Researcher: How does a binder grip a mostly helical surface where greasy patches and small residues lie among charged side chains? That is the problem at this site on ribonuclease VapC from Alphaproteobacteria.

The target sequence is: MQRWRRCGTAMARINALLDSNVLIAMLVEDHAHHAPSLGLLEIDGPPRFAVAAHSWAETYSTLTRKGGPMPFGFTAEEAWAAIAGVRAMTELAGLTPQQTIETIRSYARDSGIGPRLYDRLIGEAAVAQGCDVIVTWNVTHMRGLFPNLRVETPGEFAIRSA

The starting minibinder, our initial reference, is: RILTLFRIFLIFLRKNGFSVRVRFSIPSFSSLRDMAKEVLEILESSNPEYVSAEMMEAAEAFYAFVSSGDDDDDADFSYDLEYRRR

Computed backbone of the complex, before any changes:
């Protein structure tokens, strides 16, 4: 979607799509990447952040999980307060139902399997929203999926946006 | 965990027209409840053109969170809160 750079001033307001792993990191204080992830929200100036609708669902599910590796154990009230606070500072992005089905079909055509589908959905949401960049801690995998899209860590994004 | 949600709430306030100073910060559920309620009252009495649904949701969610918690009232916490005219 090279044309999306040309969508004028309105598209310039949505600079970056945040992956759910960035949302988790900013909401969990003892996360190894907490400080640089939360620091994104403190950047002054024009960068605007978007979050795909399904990334919010993934974030809530992950925060409230009680078992497994890395159980964060948020209560429903904690998780909603965390999400509502960040959501008020971001734009809501997403795929239409038809775009979601086409993404799954394309993923199957590429022999994709397993939970990396959600990474494909994030990248497609970024394209559909006309975002300039995906901000994620999973840069190597995401760059492999979307070689034509800018993919940066929170630290890289903060430096470039300074 | 209360510290992280409080910090996110402070960032939210500053981005949405509040000027917040925290002089001593050992936040607790009871100490934050007064602050969260004051924010809600300000937003509820403000011109709705300046208060998005997302802003109200965030303030309501934080107030509900700090109101549902229970802890000692020994925490020492004070703040100055000012809402800038738009």
């Amino acid at each position: 979607m090279q044309r999306w750079r040309r969508c004028g001033t309105a598209m310039a307001r949505i600079n970056a799509l945040l992956d759910s792993n960035v949302l988790i990191a900013m909401l969990v204080e003892d996360h190894a990447h907490h400080a640089p992830s939360l620091g994104l929200l403190e950047i002054d100036g024009p960068p605007r952040f978007a979050v795909a609708a399904h990334s919010w669902a993934e974030t809530y599910s992950t925060l409230t999980r009680k078992g497994g590796p890395m159980p964060f154990g948020f209560t429903a009230e904690e998780a909603w307060a965390a999400i509502a606070g960040v959501r008020a500072m971001t734009e809501l992005a997403g795929l239409t139902p038809q775009q979601t089905i086409e993404t799954i079909r394309s993923y199957a055509r590429d022999s994709g399997i397993g939970p990396r589908l959600y990474d494909r959905l994030i990248g497609e949401a970024a394209v559909a929203q006309g975002c300039d960049v995906i901000v994620t801690w999973n840069v190597t995998h995401m760059r492999g999926l979307f070689p034509n899209l800018r993919v940066e860590t929170p630290g890289e994004f903060a430096i470039r946006s300074a | 965990r209360i510290l992280t949600l409080f910090r996110i709430f402070l960032i939210f306030l500053r981005k949405n027209g509040f000027s917040v100073r925290v002089r001593f910060s050992i936040p607790s559920f009871s100490s934050l409840r007064d602050m969260a309620k004051e924010v809600l009252e300000i937003l509820e009495s403000s011109n709705p053109e300046y208060v998005s649904a997302e802003m109200m949701e965030a303030a309501e969610a934080f107030y509900a969170f700090v109101s549902s918690g229970d802890d000692d009232d020994d925490a020492d916490f004070s703040y100055d809160l000012e809402y800038r005219r738009r």

Modeller: It engages mainly through its first and third helices. All structures and binding effects here are predictions from modelled interfaces, not measurements.

Researcher: Binder Arg1 hydrogen-bonds to the target's Phe72 backbone, touches Phe74 and pairs with Glu78, while binder Arg7 touches Leu38. Would Arg1Met with Arg7Lys improve our hit?

Modeller: No, it's predicted to be a lateral change, so the reference stays. Met1 only grazes Glu78, while Lys7 keeps Leu38 and forms a salt bridge with target Glu29, which may compensate.

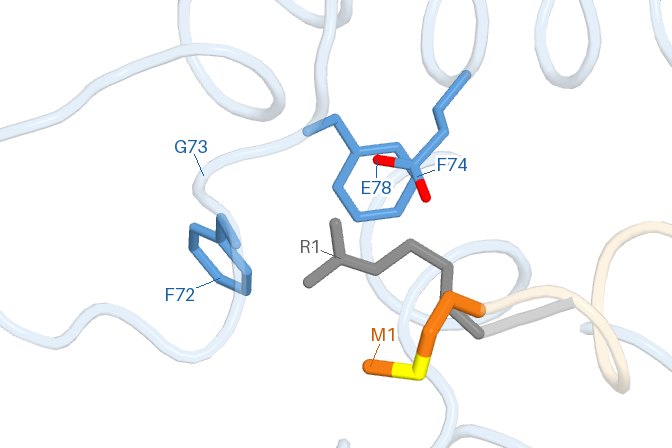
Arg1Met near target Phe72, Phe74 and Glu78, with the old side chain gray, the new one orange and target residues blue. Here and below, any dashes link polar atoms that lie close in one sampled model; the text follows the consensus of the predictions, so the two can differ.

Researcher: Binder Phe65 rests on target Glu78. Does Phe65Ile, together with Arg1Met, tighten or loosen the complex?

Modeller: Neither; the modelled binding is about the same. Met1 touches Phe74 and Glu78 without polar bonds, and Ile65 spans target Glu77, Glu78 and Ala81. Added packing may offset the lost bonds.

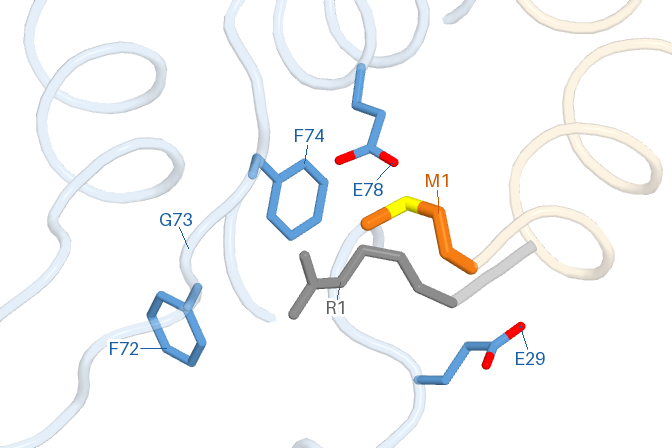
Arg1Met beside target Phe72, Phe74 and Glu78.

Researcher: Binder Ala58 and Ala61 face target Ala84 and Ala81, respectively. With Ala58Val and Ala61Thr, does the binder become less sticky?

Modeller: Yes, less sticky in the prediction, so we keep the reference. Thr61 still meets Ala81, but Val58 only brushes target Ala84, Gly85 and Ala88. Branched side chains may fit poorly between closely spaced helices.

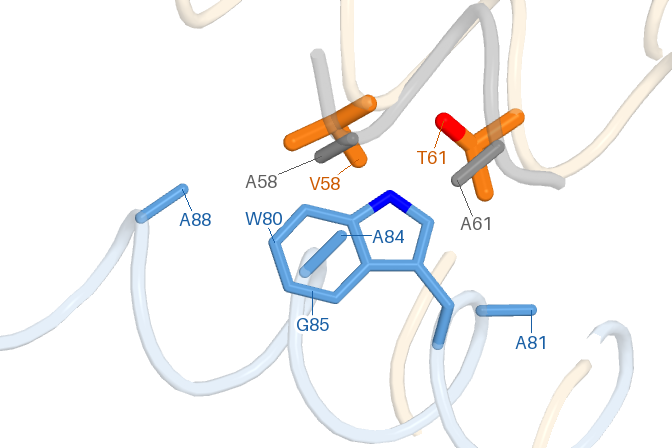
Ala58Val and Ala61Thr opposite target Ala81, Ala84 and Ala88.

Researcher: Binder Ile8 covers target Gly85. Would Ile8Val plus Ala61Leu, at the Ala81 contact, hurt binding?

Modeller: Yes, it's predicted to hurt badly. Val8 retains Gly85 and Leu61 adds target Trp80, but hydrogen bonds from binder Thr4 to Glu29 and binder Ser68 to Glu77 disappear. Despite new contacts elsewhere, the bulkier leucine may unseat the helices.

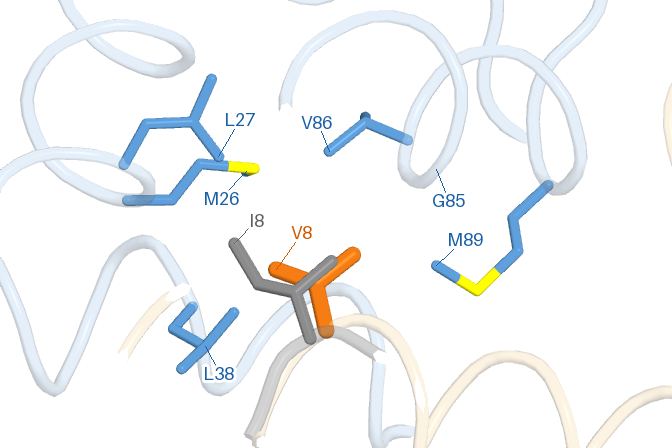
Ile8Val near target Leu27, Gly85 and Val86.

Researcher: Binder Leu5, like Arg1, touches target Glu78. Would swapping the reference for an Arg1Lys, Leu5Phe variant be an improvement?

Modeller: No, a large predicted setback. Lys1 loses arginine's contacts and just skims Glu29, while Phe5 meets target Phe74, Glu78 and Ala82. Since the Met1 variants were tolerated, crowding by the new ring is a suspect, though neither edit is isolated.

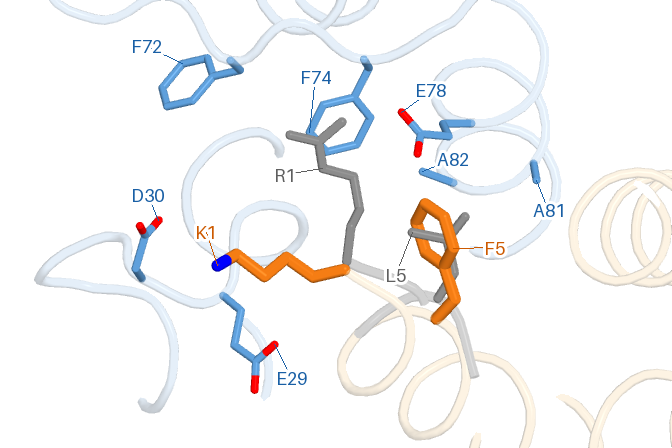
Arg1Lys and Leu5Phe around target Glu29, Phe74, Glu78 and Ala82.

Researcher: Binder Phe12 lies against target Ala88 and Met89, and Phe65 against Glu78. Do Phe12Met and Phe65Trp tighten or loosen the modelled complex?

Modeller: They tighten it, and this variant becomes the reference. Met12 keeps both partners, while Trp65 spreads over Glu77, Glu78 and Ala81. Ile65 reached those same residues without a gain, so the broader ring or methionine's flexible fit may be what helps.

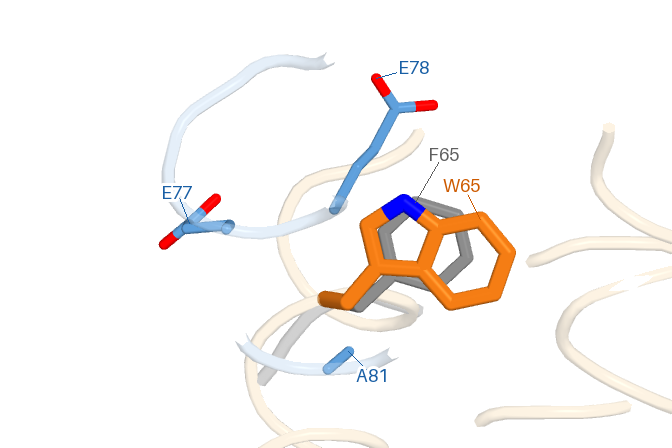
Phe65Trp against target Glu77, Glu78 and Ala81.

Researcher: Binder Arg7 now pairs with target Glu42 as well as touching Leu38, and Ala61 still faces Ala81. Is the binder less sticky with Arg7Asn and Ala61Leu?

Modeller: Yes, it's expected to be less sticky. Asn7 makes no lasting contact. Leu61 reaches Trp80, but the Ser68 hydrogen bond goes again, and Trp65 leaves Ala81. Lost charge pairing and crowding could both outweigh the packing gained by binder Ile8 and Ile11.

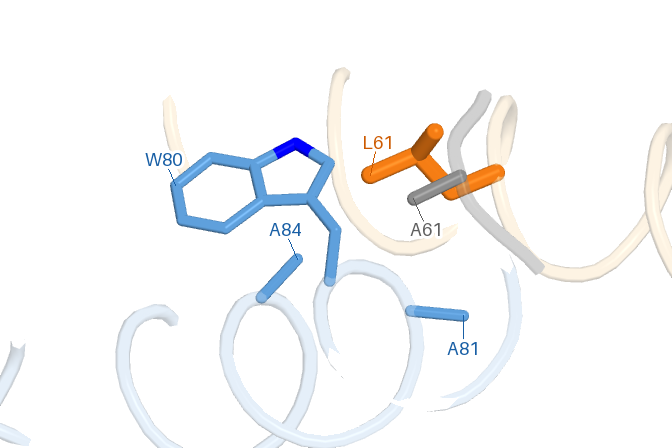
Ala61Leu beside target Trp80, Ala81 and Ala84.

Researcher: Binder Met55 grazes target Ala88, and binder Glu57 touches Trp80 and pairs with Arg87. Would Met55Leu with Glu57Arg hurt?

Modeller: No, likely no real effect in the model, and the reference stands. Leu55 remains marginal, and Arg57 puts a positive charge near Arg87. The contacts don't explain why that is tolerated.

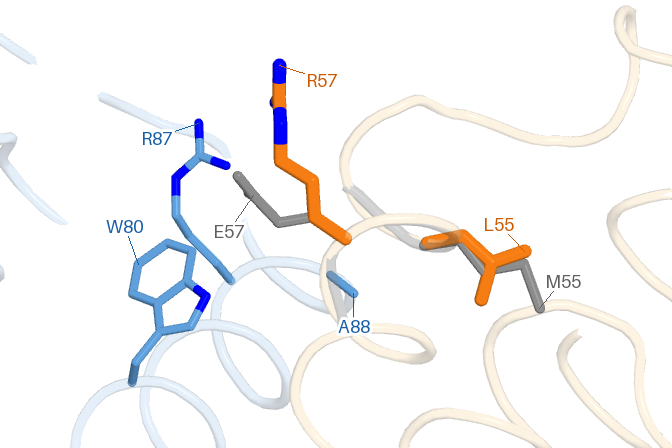
Met55Leu and Glu57Arg near target Trp80, Arg87 and Ala88.

Researcher: Would Glu57Gln and Ala61Lys, replacing the residues that meet target Arg87 and Ala81, improve our hit?

Modeller: No, a predicted setback. Gln57 trades the salt bridge for a hydrogen bond to Trp80, Lys61 lies across Trp80 and Ala81, and Trp65 loses Ala81. Since the variant with a charge reversal at 57 held up, bulk at 61 is the likelier cause.

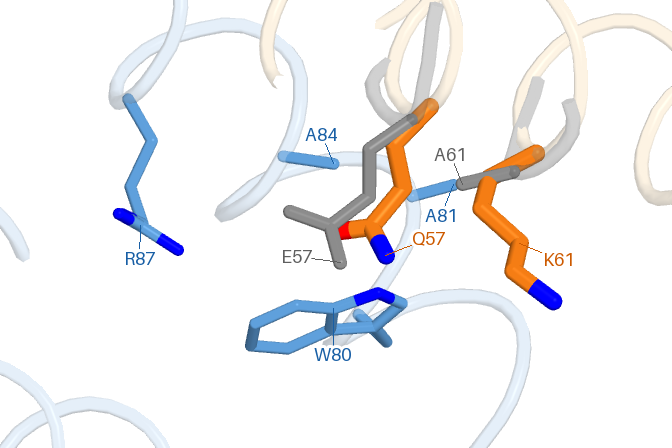
Glu57Gln and Ala61Lys facing target Trp80, Ala81 and Arg87.

Researcher: Binder Thr4 touches target Leu27 and hydrogen-bonds to Glu29, while binder Phe6 has no consistent partner. Do Thr4Leu and Phe6Leu tighten or loosen the complex?

Modeller: They tighten the modelled complex, and we carry both into the reference. Leu4 gives up the hydrogen bond but nestles among Leu27, Glu29 and Phe74. Ile8 gains target Leu27 and Val86, and Ile11 gains Leu38, though Trp65 loses Ala81. Better hydrophobic burial is plausible; Leu6 stays off the target but could help indirectly.

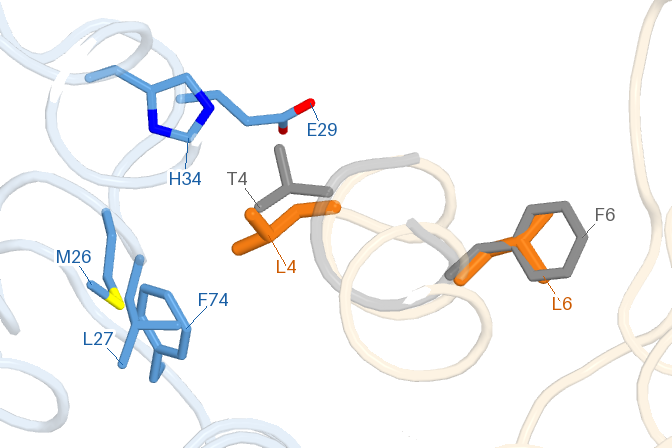
Thr4Leu and Phe6Leu, with target Leu27, Glu29 and Phe74.

Researcher: Leu4 occupies that patch, and binder Ser68 hydrogen-bonds to target Glu77. Do Leu4Phe and Ser68Asp make the binder less sticky?

Modeller: Yes, less sticky by prediction. Phe4 exchanges Phe74 for target His34, Ile8 loses Val86, and Asp68 sets a negative charge beside Glu77. Poorer fit and repulsion may both contribute.

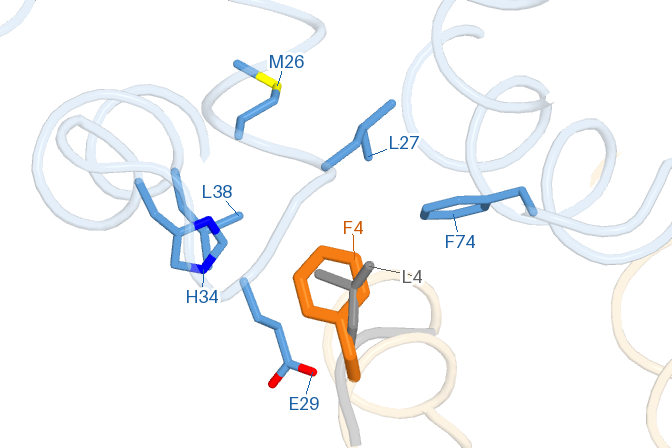
Leu4Phe among target Leu27, Glu29, His34 and Phe74.

Researcher: Binder Ile11 contacts target Leu38, Leu41, Glu42 and Met89, while binder Asp70 has no steady partner. Would Ile11Leu with Asp70Glu hurt?

Modeller: No real effect is predicted, so the reference holds. Leu11 loses only Leu38, and Glu70 stays clear of the target. Either similarly sized hydrophobe seems to serve at 11.

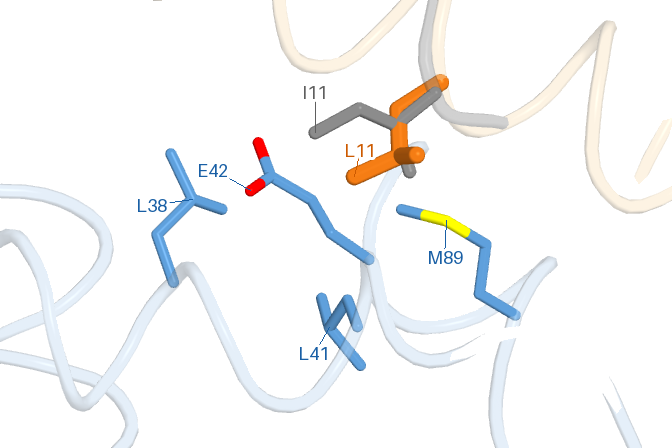
Ile11Leu against target Leu38, Leu41, Glu42 and Met89.

Researcher: Binder Glu54 pairs with target Arg87 and touches Ala88. Would Glu54Ala alongside Ile11Leu improve on the reference?

Modeller: No, the computed change is lateral. Leu11 behaves as before, and Ala54 keeps Ala88 without the salt bridge. That pairing seems dispensable, perhaps because Glu57 can also serve Arg87.

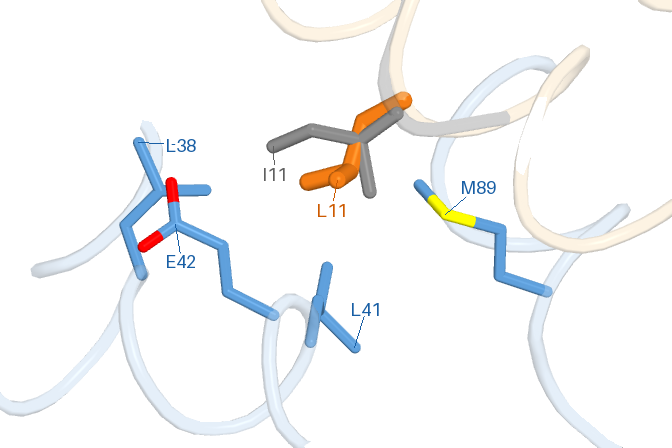
Ile11Leu near target Leu41, Glu42 and Met89.

Researcher: Binder Phe62 only brushes target Ala81, and Ser68 bonds to Glu77. Do Phe62Asp and Ser68Asn tighten or loosen the complex?

Modeller: They are predicted to loosen it greatly. The variant has no reliable bound arrangement, so its contacts are unknown. Phe62 may support the binder's own core, where a charge would be costly, but Asn68 could also matter.

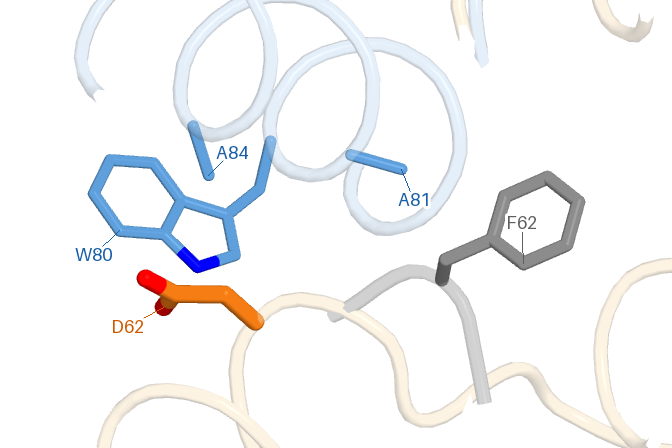
Phe62Asp laid onto the reference's pose, near target Trp80, Ala81 and Ala84.

Researcher: Leu4 meets target Leu27, Glu29 and Phe74, and Glu54 meets Arg87 and Ala88. Does Leu4Phe with Glu54His make the binder less sticky?

Modeller: Yes, far less sticky in the model. His54 keeps both partners and hydrogen-bonds to Arg87. Phe4 again trades Phe74 for His34, while Ile8 loses Val86 and Ile11 loses Leu41. The ring may displace the first helix, though histidine could share the blame.

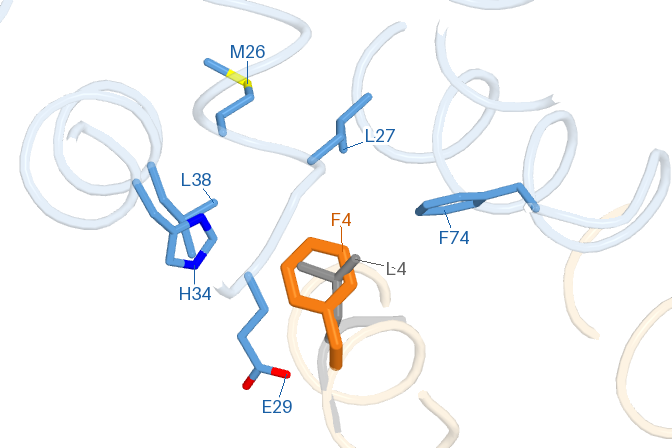
Leu4Phe beside target Leu27, His34 and Phe74.

Researcher: Would Leu4Phe in that same patch hurt when combined with Ala58Gln, at the contact with target Ala84?

Modeller: Yes, it's predicted to hurt severely, and the binder cannot be placed with confidence. Both edits add bulk where room may be scarce.

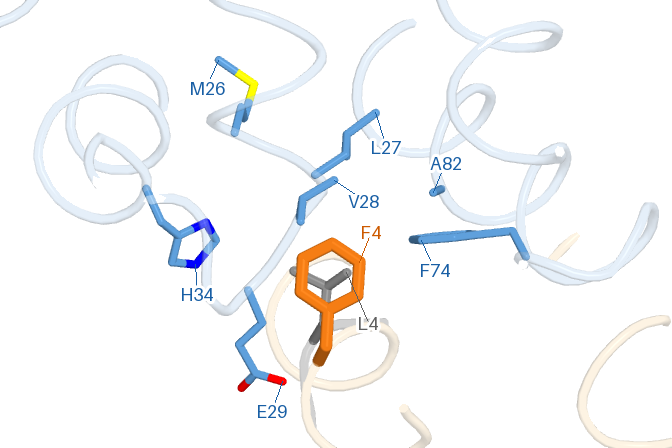
Leu4Phe with target Leu27, Glu29, His34 and Phe74.

Researcher: Which design comes out best?

Modeller: The reference carrying Thr4Leu, Phe6Leu, Phe12Met and Phe65Trp, which is predicted to bind better than the start, with a confidently modelled interface.

Its sequence is: RILLLLRIFLIMLRKNGFSVRVRFSIPSFSSLRDMAKEVLEILESSNPEYVSAEMMEAAEAFYAWVSSGDDDDDADFSYDLEYRRR

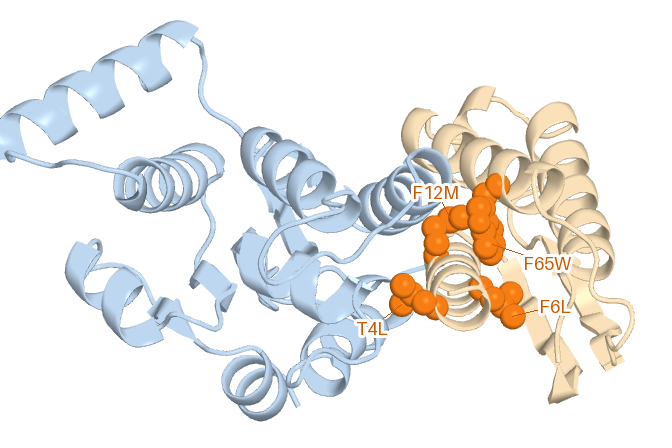
The final complex, with the target pale blue, the binder pale orange and the changed side chains as orange spheres.

Researcher: What does this target want from a binder?

Modeller: The predictions favor medium-sized hydrophobes on the binder's first helix: Leu4 against target Leu27 and Phe74, Leu5 by Ala82, Ile8 over Gly85 and Val86, isoleucine or leucine at 11 by Leu41, and Met12 against Ala88 and Met89. On the third helix, they favor small Ala58 and Ala61 opposite target Ala84 and Ala81, broad Trp65 over Glu77 and Glu78, and Ser68 bonding to Glu77. Binder Lys15 holds the target backbone at Leu41 and Ile43, though it was never varied, and the salt bridges from binder positions 1, 54 and 57 each look negotiable.

Because the edits came in pairs, individual blame is uncertain, but the predictions argue against phenylalanine at 4 or 5, anything larger than alanine at 58 or 61, and aspartate at 62 or 68.